Scientist: A tryptophan near the target's C-terminus stands out at this site. The target is an E2F/DP family winged-helix DNA-binding domain-containing protein from Otomorpha, and the binder is an antibody Fv.

Target sequence: THTHTTEPHFAWHYRCDVSLWKLTKRFMELFCMAPDGILDLKEATQKLGTHKRRVYDITNVLFGIDVIQKESANKIKWS

Starting design: VH: QVQLQQSGPGLVKPSQTLSLTCTVAGGSISNRNYHWSWIRQPAGKGLEWIGRILILGFAAYNPSLKSRVTISVDTSKNQFSLRLSSVTAEDTAVYYCARDYHVRGSGPEWIDVWGKGTTVTVSS VL: AIRMTQSPSSLSASVGDRVTITCQASQDLKKHVNWYQQKPGKAPKLLIYVASNLHTGVPSRFSGSGFGTDFTFTISSLQPEDIATYYCQQSYIMLFTFGQGTKLEIK

In silico complex, binder last:
Amino acid sequence: THTHTTEPHFAWHYRCDVSLWKLTKRFMELFCMAPDGILDLKEATQKLGTHKRRVYDITNVLFGIDVIQKESANKIKWS
Amino acid sequence: QVQLQQSGPGLVKPSQTLSLTCTVAGGSISNRNYHWSWIRQPAGKGLEWIGRILILGFAAYNPSLKSRVTISVDTSKNQFSLRLSSVTAEDTAVYYCARDYHVRGSGPEWIDVWGKGTTVTVSS
Amino acid sequence: AIRMTQSPSSLSASVGDRVTITCQASQDLKKHVNWYQQKPGKAPKLLIYVASNLHTGVPSRFSGSGFGTDFTFTISSLQPEDIATYYCQQSYIMLFTFGQGTKLEIK
Repeated sequence: THTHTTEPHFAWHYRCDVSLWKLTKRFMELFCMAPDGILDLKEATQKLGTHKRRVYDITNVLFGIDVIQKESANKIKWS
Repeated sequence: QVQLQQSGPGLVKPSQTLSLTCTVAGGSISNRNYHWSWIRQPAGKGLEWIGRILILGFAAYNPSLKSRVTISVDTSKNQFSLRLSSVTAEDTAVYYCARDYHVRGSGPEWIDVWGKGTTVTVSS
Repeated sequence: AIRMTQSPSSLSASVGDRVTITCQASQDLKKHVNWYQQKPGKAPKLLIYVASNLHTGVPSRFSGSGFGTDFTFTISSLQPEDIATYYCQQSYIMLFTFGQGTKLEIK
């Protein structure tokens, strides 16, 4: 039987990245306050304090399941 | 004609969790043109929006209540529910469930169907 | 949070009077304001959506207007059955806010 505690020292970098679910929740909270339902992804990236690639990971999933749609460059809205 | 049928206890003791359920009759809770809200009103006072469930279980909550509220959906029963934890006398109110019409691809929304309300009293 | 302030908080008017209720928002809402009527002991019901559109079945004596921060709700000729509390509500952001309400009574 294995435990989840066998990860090496290097794994702590990946634990910062495993919070994608938490980052997605925070992203959705920004939507809740977005004027006219339109969220600026540049602003979202800055407010989340994260790399823009992580924001793209979130938006790619949300685009794929038709939760959001493109409004204009760098701006999205609820579908 | 969609109707909202509310259920849940009318009396809750302080510090307990208030739990209410709203069943959607005559329509589908999964219809993406709609979101589903809870609103409350203490006797003689104004309306206070509590929160609402969006698609995929994402929810939006009134910031003043966010730490104590959970709204959830059960698509198999065509229901959405409110849980409000750690209640006090200040939570005594009539609770309404409601349907929010969402204009897809645009910003406007409005509440077009209301439940009849459930009077909840928080008392020892 | 977006604040919605209604004026007046209460008023009395005679049958046949023109009644005006205003709602002022703490920020630009474009036209994303709705109006609800709540008769005593009843659930609210929608009257006006998106500032000026009458909901199905609402009498034509009810109307709304406004854009930005200032919104107006009007009853052109008050009827006895219009005794109610009236609420404005913003949907400009996903976190809805109601005004505090305006209680309307008949003299």

How do they meet?

Colleague: Every structure and binding outcome here is computed, not measured. HC and LC mark the antibody's heavy and light chains, unprefixed residues are the target's, and numbering runs sequentially along each chain. That tryptophan, W78, lies on a strand against HC H35, HC L54, HC I55, HC H102 and LC M94. The site also includes helical M28, E29, C32 and M33, and the acidic loop residues D36 and D66.

Scientist: What happens with HC R32M + HC F58L + HC R104P?

Colleague: This mutant is far less likely to bind, by the model, and has no reliable placement. Originally, HC R32 hydrogen-bonds to the D66 backbone, HC R104 forms a salt bridge with D66, and HC F58 rests against T24 and M28. Removing positive charge near D66 may hurt, but no substitution is isolated.

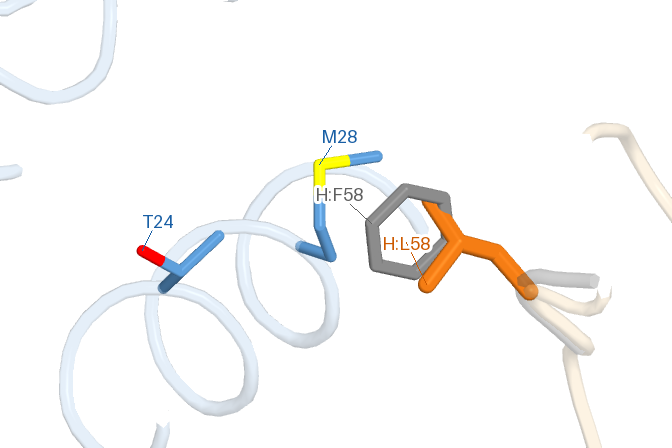
HC F58L is overlaid on the earlier pose near T24 and M28, with the old side chain gray, the new orange and target residues blue. In every panel, a dashed line is a polar contact in that particular model; the text follows the consensus of the predictions, so the two can differ.

Scientist: And HC R32W + HC G105M + LC Y92F?

Colleague: Predicted binding is again much less likely, so the starting design stays. There, HC R32 hydrogen-bonds to D66, while the backbones of HC G105 and LC Y92 bond to K77 and D36 respectively. The mutant's position is too uncertain to say what survives.

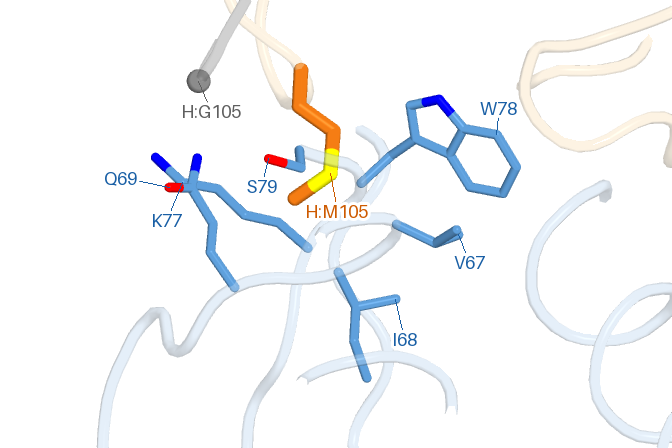
HC G105M is overlaid on the earlier pose near Q69, K77 and W78.

Scientist: What about LC L95F, in CDR-L3?

Colleague: It is less likely to bind, by the model, and is dropped. Leucine touches C32; phenylalanine also reaches M33, but neighbouring LC M94 loses F31. The larger ring may disturb how the loop sits.

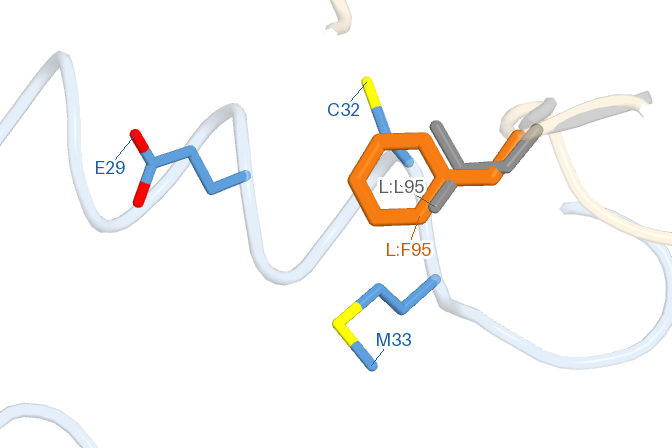
LC L95F is shown with E29, C32 and M33.

Scientist: How does HC G107N fare, in CDR-H3?

Colleague: The model makes it more likely to bind, so it becomes the best design so far. Glycine only grazes D36, whereas asparagine settles against it, and HC R104 gains contact with S79. An amide plausibly suits this acidic loop because it can donate hydrogen bonds.

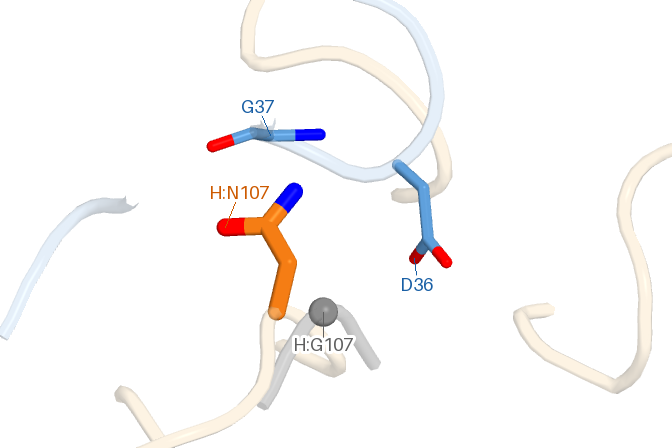
HC G107N is shown with D36 and G37.

Scientist: And HC N107H, at the same position?

Colleague: It is about equally likely to bind in the prediction, so asparagine stays. Histidine keeps D36 and adds G37, while LC M94 loses F31. Either polar side chain seems to serve here.

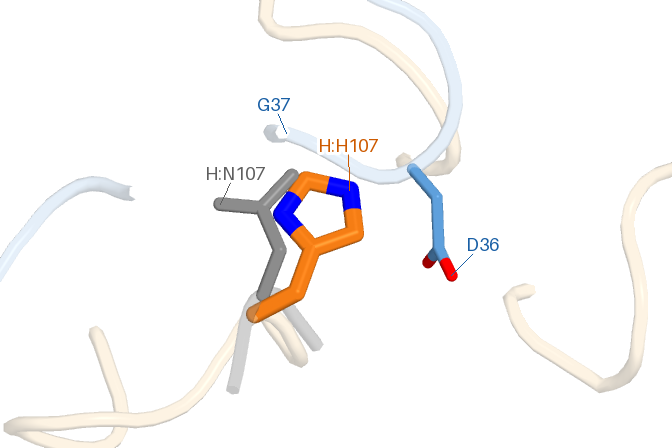
HC N107H appears beside D36 and G37.

Scientist: What comes of HC F58Q + HC G105R + LC I93Y?

Colleague: Binding becomes far less likely, by the model. HC R105 keeps the backbone bond to K77 and adds D66, Q69 and S79, while LC Y93 extends from M33 to A34 and P35. However, HC Q58 keeps M28 without T24, LC K30 loses its D36 salt bridge, and LC M94 loses its backbone bond to C32. Those losses may outweigh the additions.

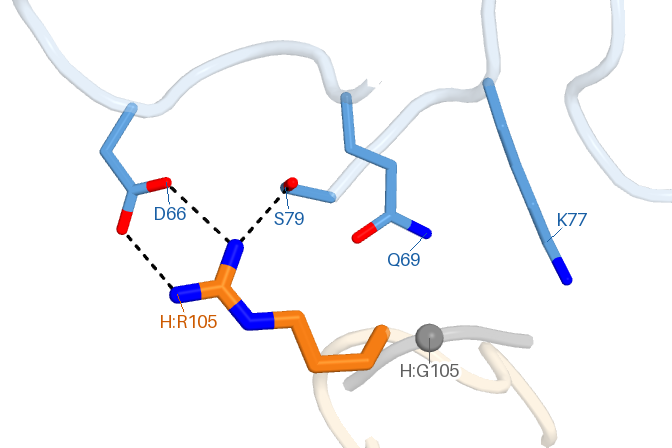
HC G105R is shown with D66, Q69, K77 and S79.

Scientist: What about HC H35W, in CDR-H1?

Colleague: The modelled chance of binding is essentially unchanged, and histidine stays. It both touches and hydrogen-bonds to W78; tryptophan keeps only the packing, and LC M94 loses F31. That hydrogen bond appears dispensable.

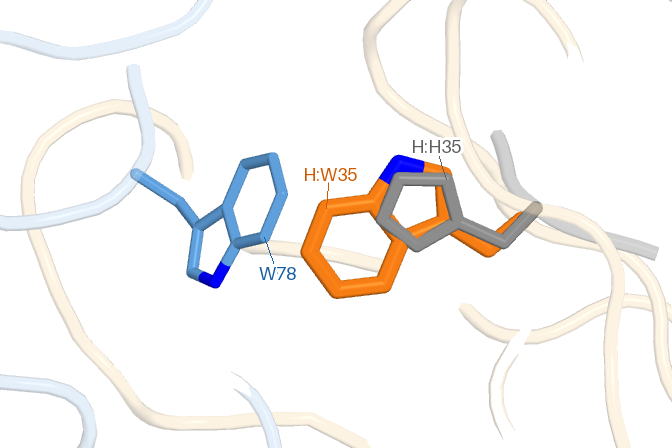
HC H35W appears beside W78.

Scientist: And HC I55L + HC G105E + LC Y92W?

Colleague: The model finds this mutant much less likely to bind and cannot place it confidently. Beforehand, HC I55 touches V67 and W78, HC G105 bonds to K77, and LC Y92 lies against P35 and D36. Altered shape or added negative charge could be responsible; none of the substitutions is kept.

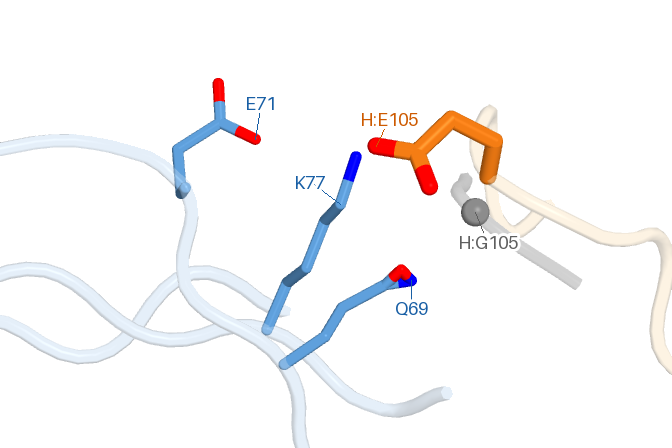
HC G105E is overlaid on the earlier pose near Q69, E71 and K77.

Scientist: How about HC R32Q + HC F58Y + LC Y92T?

Colleague: It is far less likely to bind, by the model, and is set aside without a dependable pose. In the best design so far, HC R32 only skims I65, D66 and V67. Changing the rings against M28 and P35 may matter more, though that is conjecture.

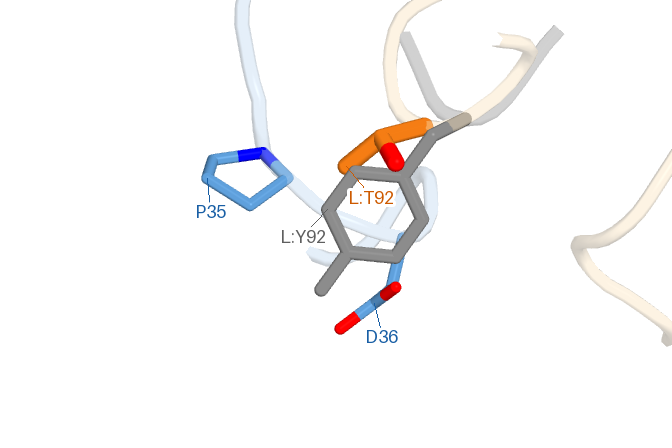
LC Y92T is shown with P35 and D36.

Scientist: What does HC R32Y + HC G105Y + LC M94I do?

Colleague: The predicted likelihood of binding falls sharply, so it is discarded. HC Y32 loses arginine's faint contacts, HC Y105 keeps the K77 bond and adds Q69, and LC I94 holds C32 but loses F31 and W78. The binder shifts, bringing HC F58 onto W78 and taking HC A60 off C32. Every mutant replacing HC G105 has fared badly, though always alongside other substitutions.

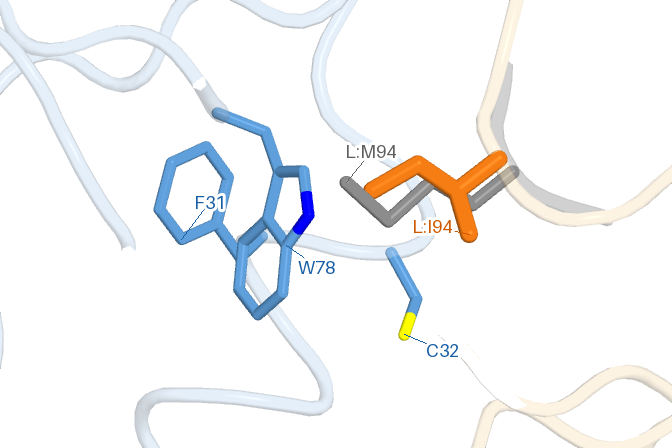
LC M94I is shown with F31, C32 and W78.

Scientist: And HC A60I, in CDR-H2?

Colleague: Binding is less likely, according to the model, so alanine stays. Both side chains touch C32, but HC I55 loses W78 in the mutant. The branched bulk may nudge the loop out of position.

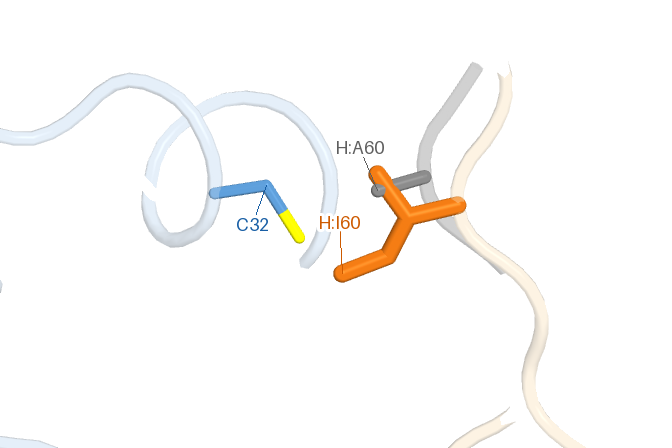
HC A60I appears beside C32.

Scientist: What about LC M94K, in CDR-L3?

Colleague: This one is more likely to bind, by the model, and joins HC G107N in the best design so far. Lysine gives up F31 but retains the C32 backbone bond and lies against C32 and W78, presumably using its long hydrocarbon stem. Elsewhere, HC R32 gains a salt bridge with D66 and HC L56 reaches V67, while LC L95 leaves C32. The benefit may therefore be indirect.

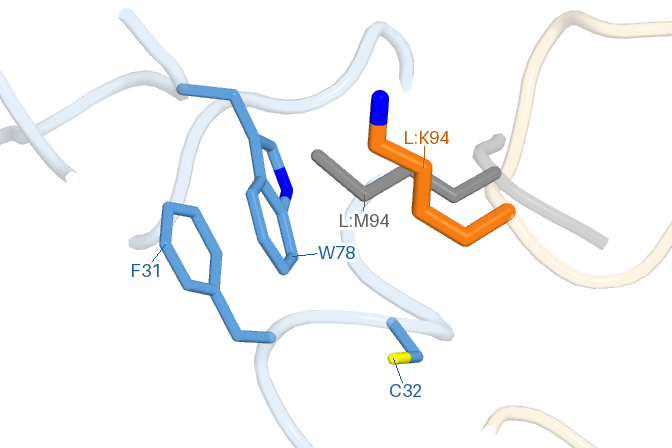
LC M94K is shown with F31, C32 and W78.

Scientist: How does HC N33S + HC G57D + HC P108R fare, with a substitution in each heavy-chain CDR?

Colleague: Predicted binding becomes more likely, and all three enter the best design so far. None of these positions consistently touches the target before or after, so direct contacts do not explain it. The pose shifts: HC F58 gains E29 and C32, HC L56 leaves I65 and V67, and HC R32 loses its salt bridge. Altered loop shape is one possible cause.

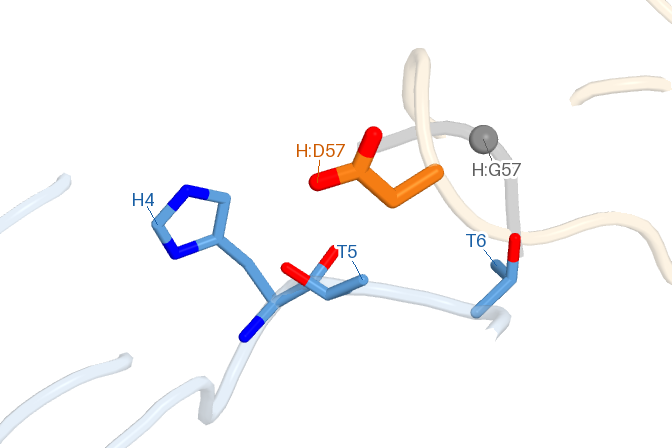
HC G57D is shown with the target's H4, T5 and T6.

Scientist: And HC F58R, in CDR-H2?

Colleague: The model rates it less likely to bind, so phenylalanine stays. The ring lies against M28, E29 and C32, whereas arginine merely brushes W21 and T24. Although HC L56 regains I65, this helical face seems to prefer a hydrophobic ring to a flexible, charged chain.

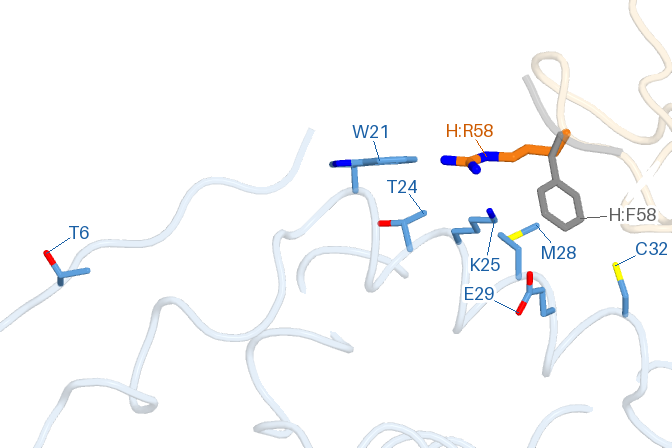
HC F58R is shown with W21, T24, M28, E29 and C32.

Scientist: What about its neighbour, HC D57I?

Colleague: Binding is about as likely as before, by the model, and aspartate remains. Isoleucine grazes I65 where aspartate has no stable partner, and HC F58 trades E29 and C32 for L62. The negative charge seems unnecessary.

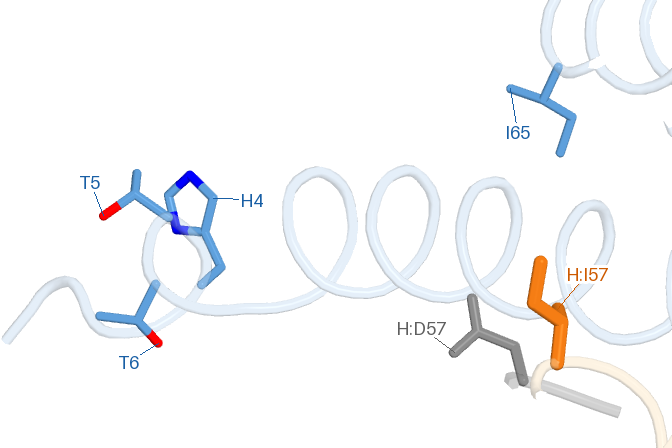
HC D57I appears with the target's H4, T5, T6 and I65.

Scientist: What does LC Y92F do alone?

Colleague: It leaves the predicted chance of binding much the same, so tyrosine stays. Both rings rest on P35 and D36, with the backbone bond to D36 intact. The hydroxyl apparently contributes little.

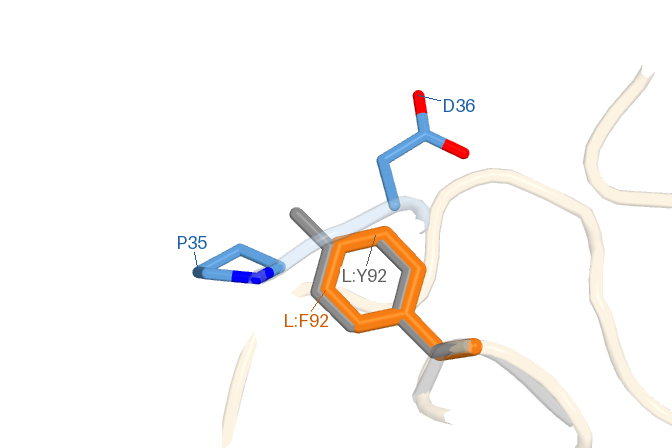
LC Y92F appears beside P35 and D36.

Scientist: And HC I55L + HC D57L + LC L95G?

Colleague: This mutant is far less likely to bind, by the model, and is not kept. No trustworthy pose emerges. Previously, HC I55 touches V67, LC L95 touches M33, and HC D57 has no lasting contact. Reshaping one hydrophobic side chain and removing another may be costly, but their effects cannot be separated.

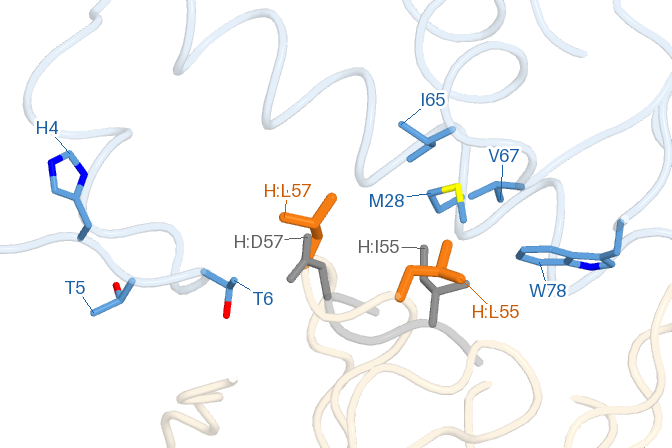
HC I55L + HC D57L is shown with M28, I65, V67 and W78.

Scientist: How about HC S106P, in CDR-H3?

Colleague: Modelled binding is less likely, so serine stays. A glancing contact with W78 becomes one with D36. HC G105 swaps its K77 bond for one to the W78 backbone, HC N107 rearranges its D36 bonds, and HC F58 loses E29. Proline's rigidity may impose a less suitable loop shape.

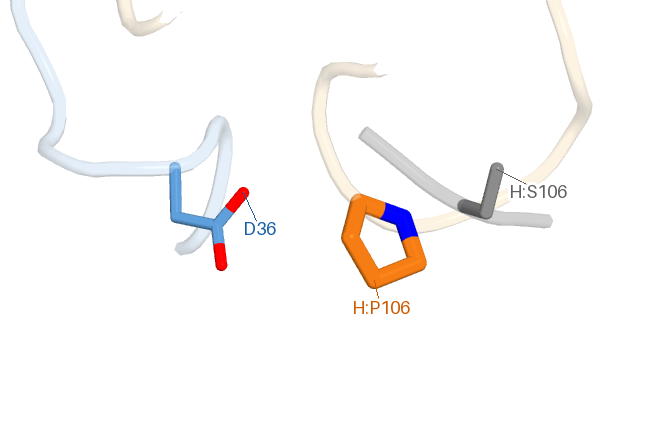
HC S106P appears beside D36.

Scientist: Which design is best overall?

Colleague: The one carrying HC N33S + HC G57D + HC G107N + HC P108R + LC M94K. By the model, it is far more likely to bind than the start, and its interface is confidently predicted.

Final design: VH: QVQLQQSGPGLVKPSQTLSLTCTVAGGSISNRSYHWSWIRQPAGKGLEWIGRILILDFAAYNPSLKSRVTISVDTSKNQFSLRLSSVTAEDTAVYYCARDYHVRGSNREWIDVWGKGTTVTVSS VL: AIRMTQSPSSLSASVGDRVTITCQASQDLKKHVNWYQQKPGKAPKLLIYVASNLHTGVPSRFSGSGFGTDFTFTISSLQPEDIATYYCQQSYIKLFTFGQGTKLEIK

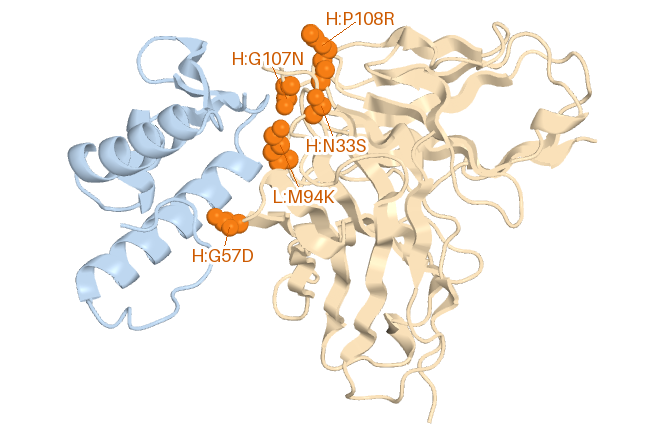
The whole final complex shows the target in pale blue, the binder in pale orange and side chains differing from the start as orange spheres.

Scientist: What does this target want from a binder?

Colleague: The predictions favor nonpolar packing flanked by polar partners for the acidic residues. An aromatic HC F58 covers M28, E29 and C32. Aliphatic HC L54 and HC I55 meet W78 and V67 respectively, LC I93 and LC L95 meet M33, and long, unbranched LC K94 spans C32 and W78. Tyrosine or phenylalanine serves at LC 92, against P35.

D36 takes hydrogen bonds from HC N107 and LC H32 and a salt bridge from LC K30. Positive HC R104 pairs with D66, and HC K66 with E29. The backbones of LC 92, LC 94 and HC 105 bond to D36, C32 and K77.

The predictions argue against extra bulk at HC 60 or LC 95, arginine at HC 58 and proline at HC 106. Replacing HC R32, HC I55 or HC G105 also looks risky, though that evidence comes only from combined substitutions. Added contacts alone do not assure better predicted binding, especially when existing ones are displaced.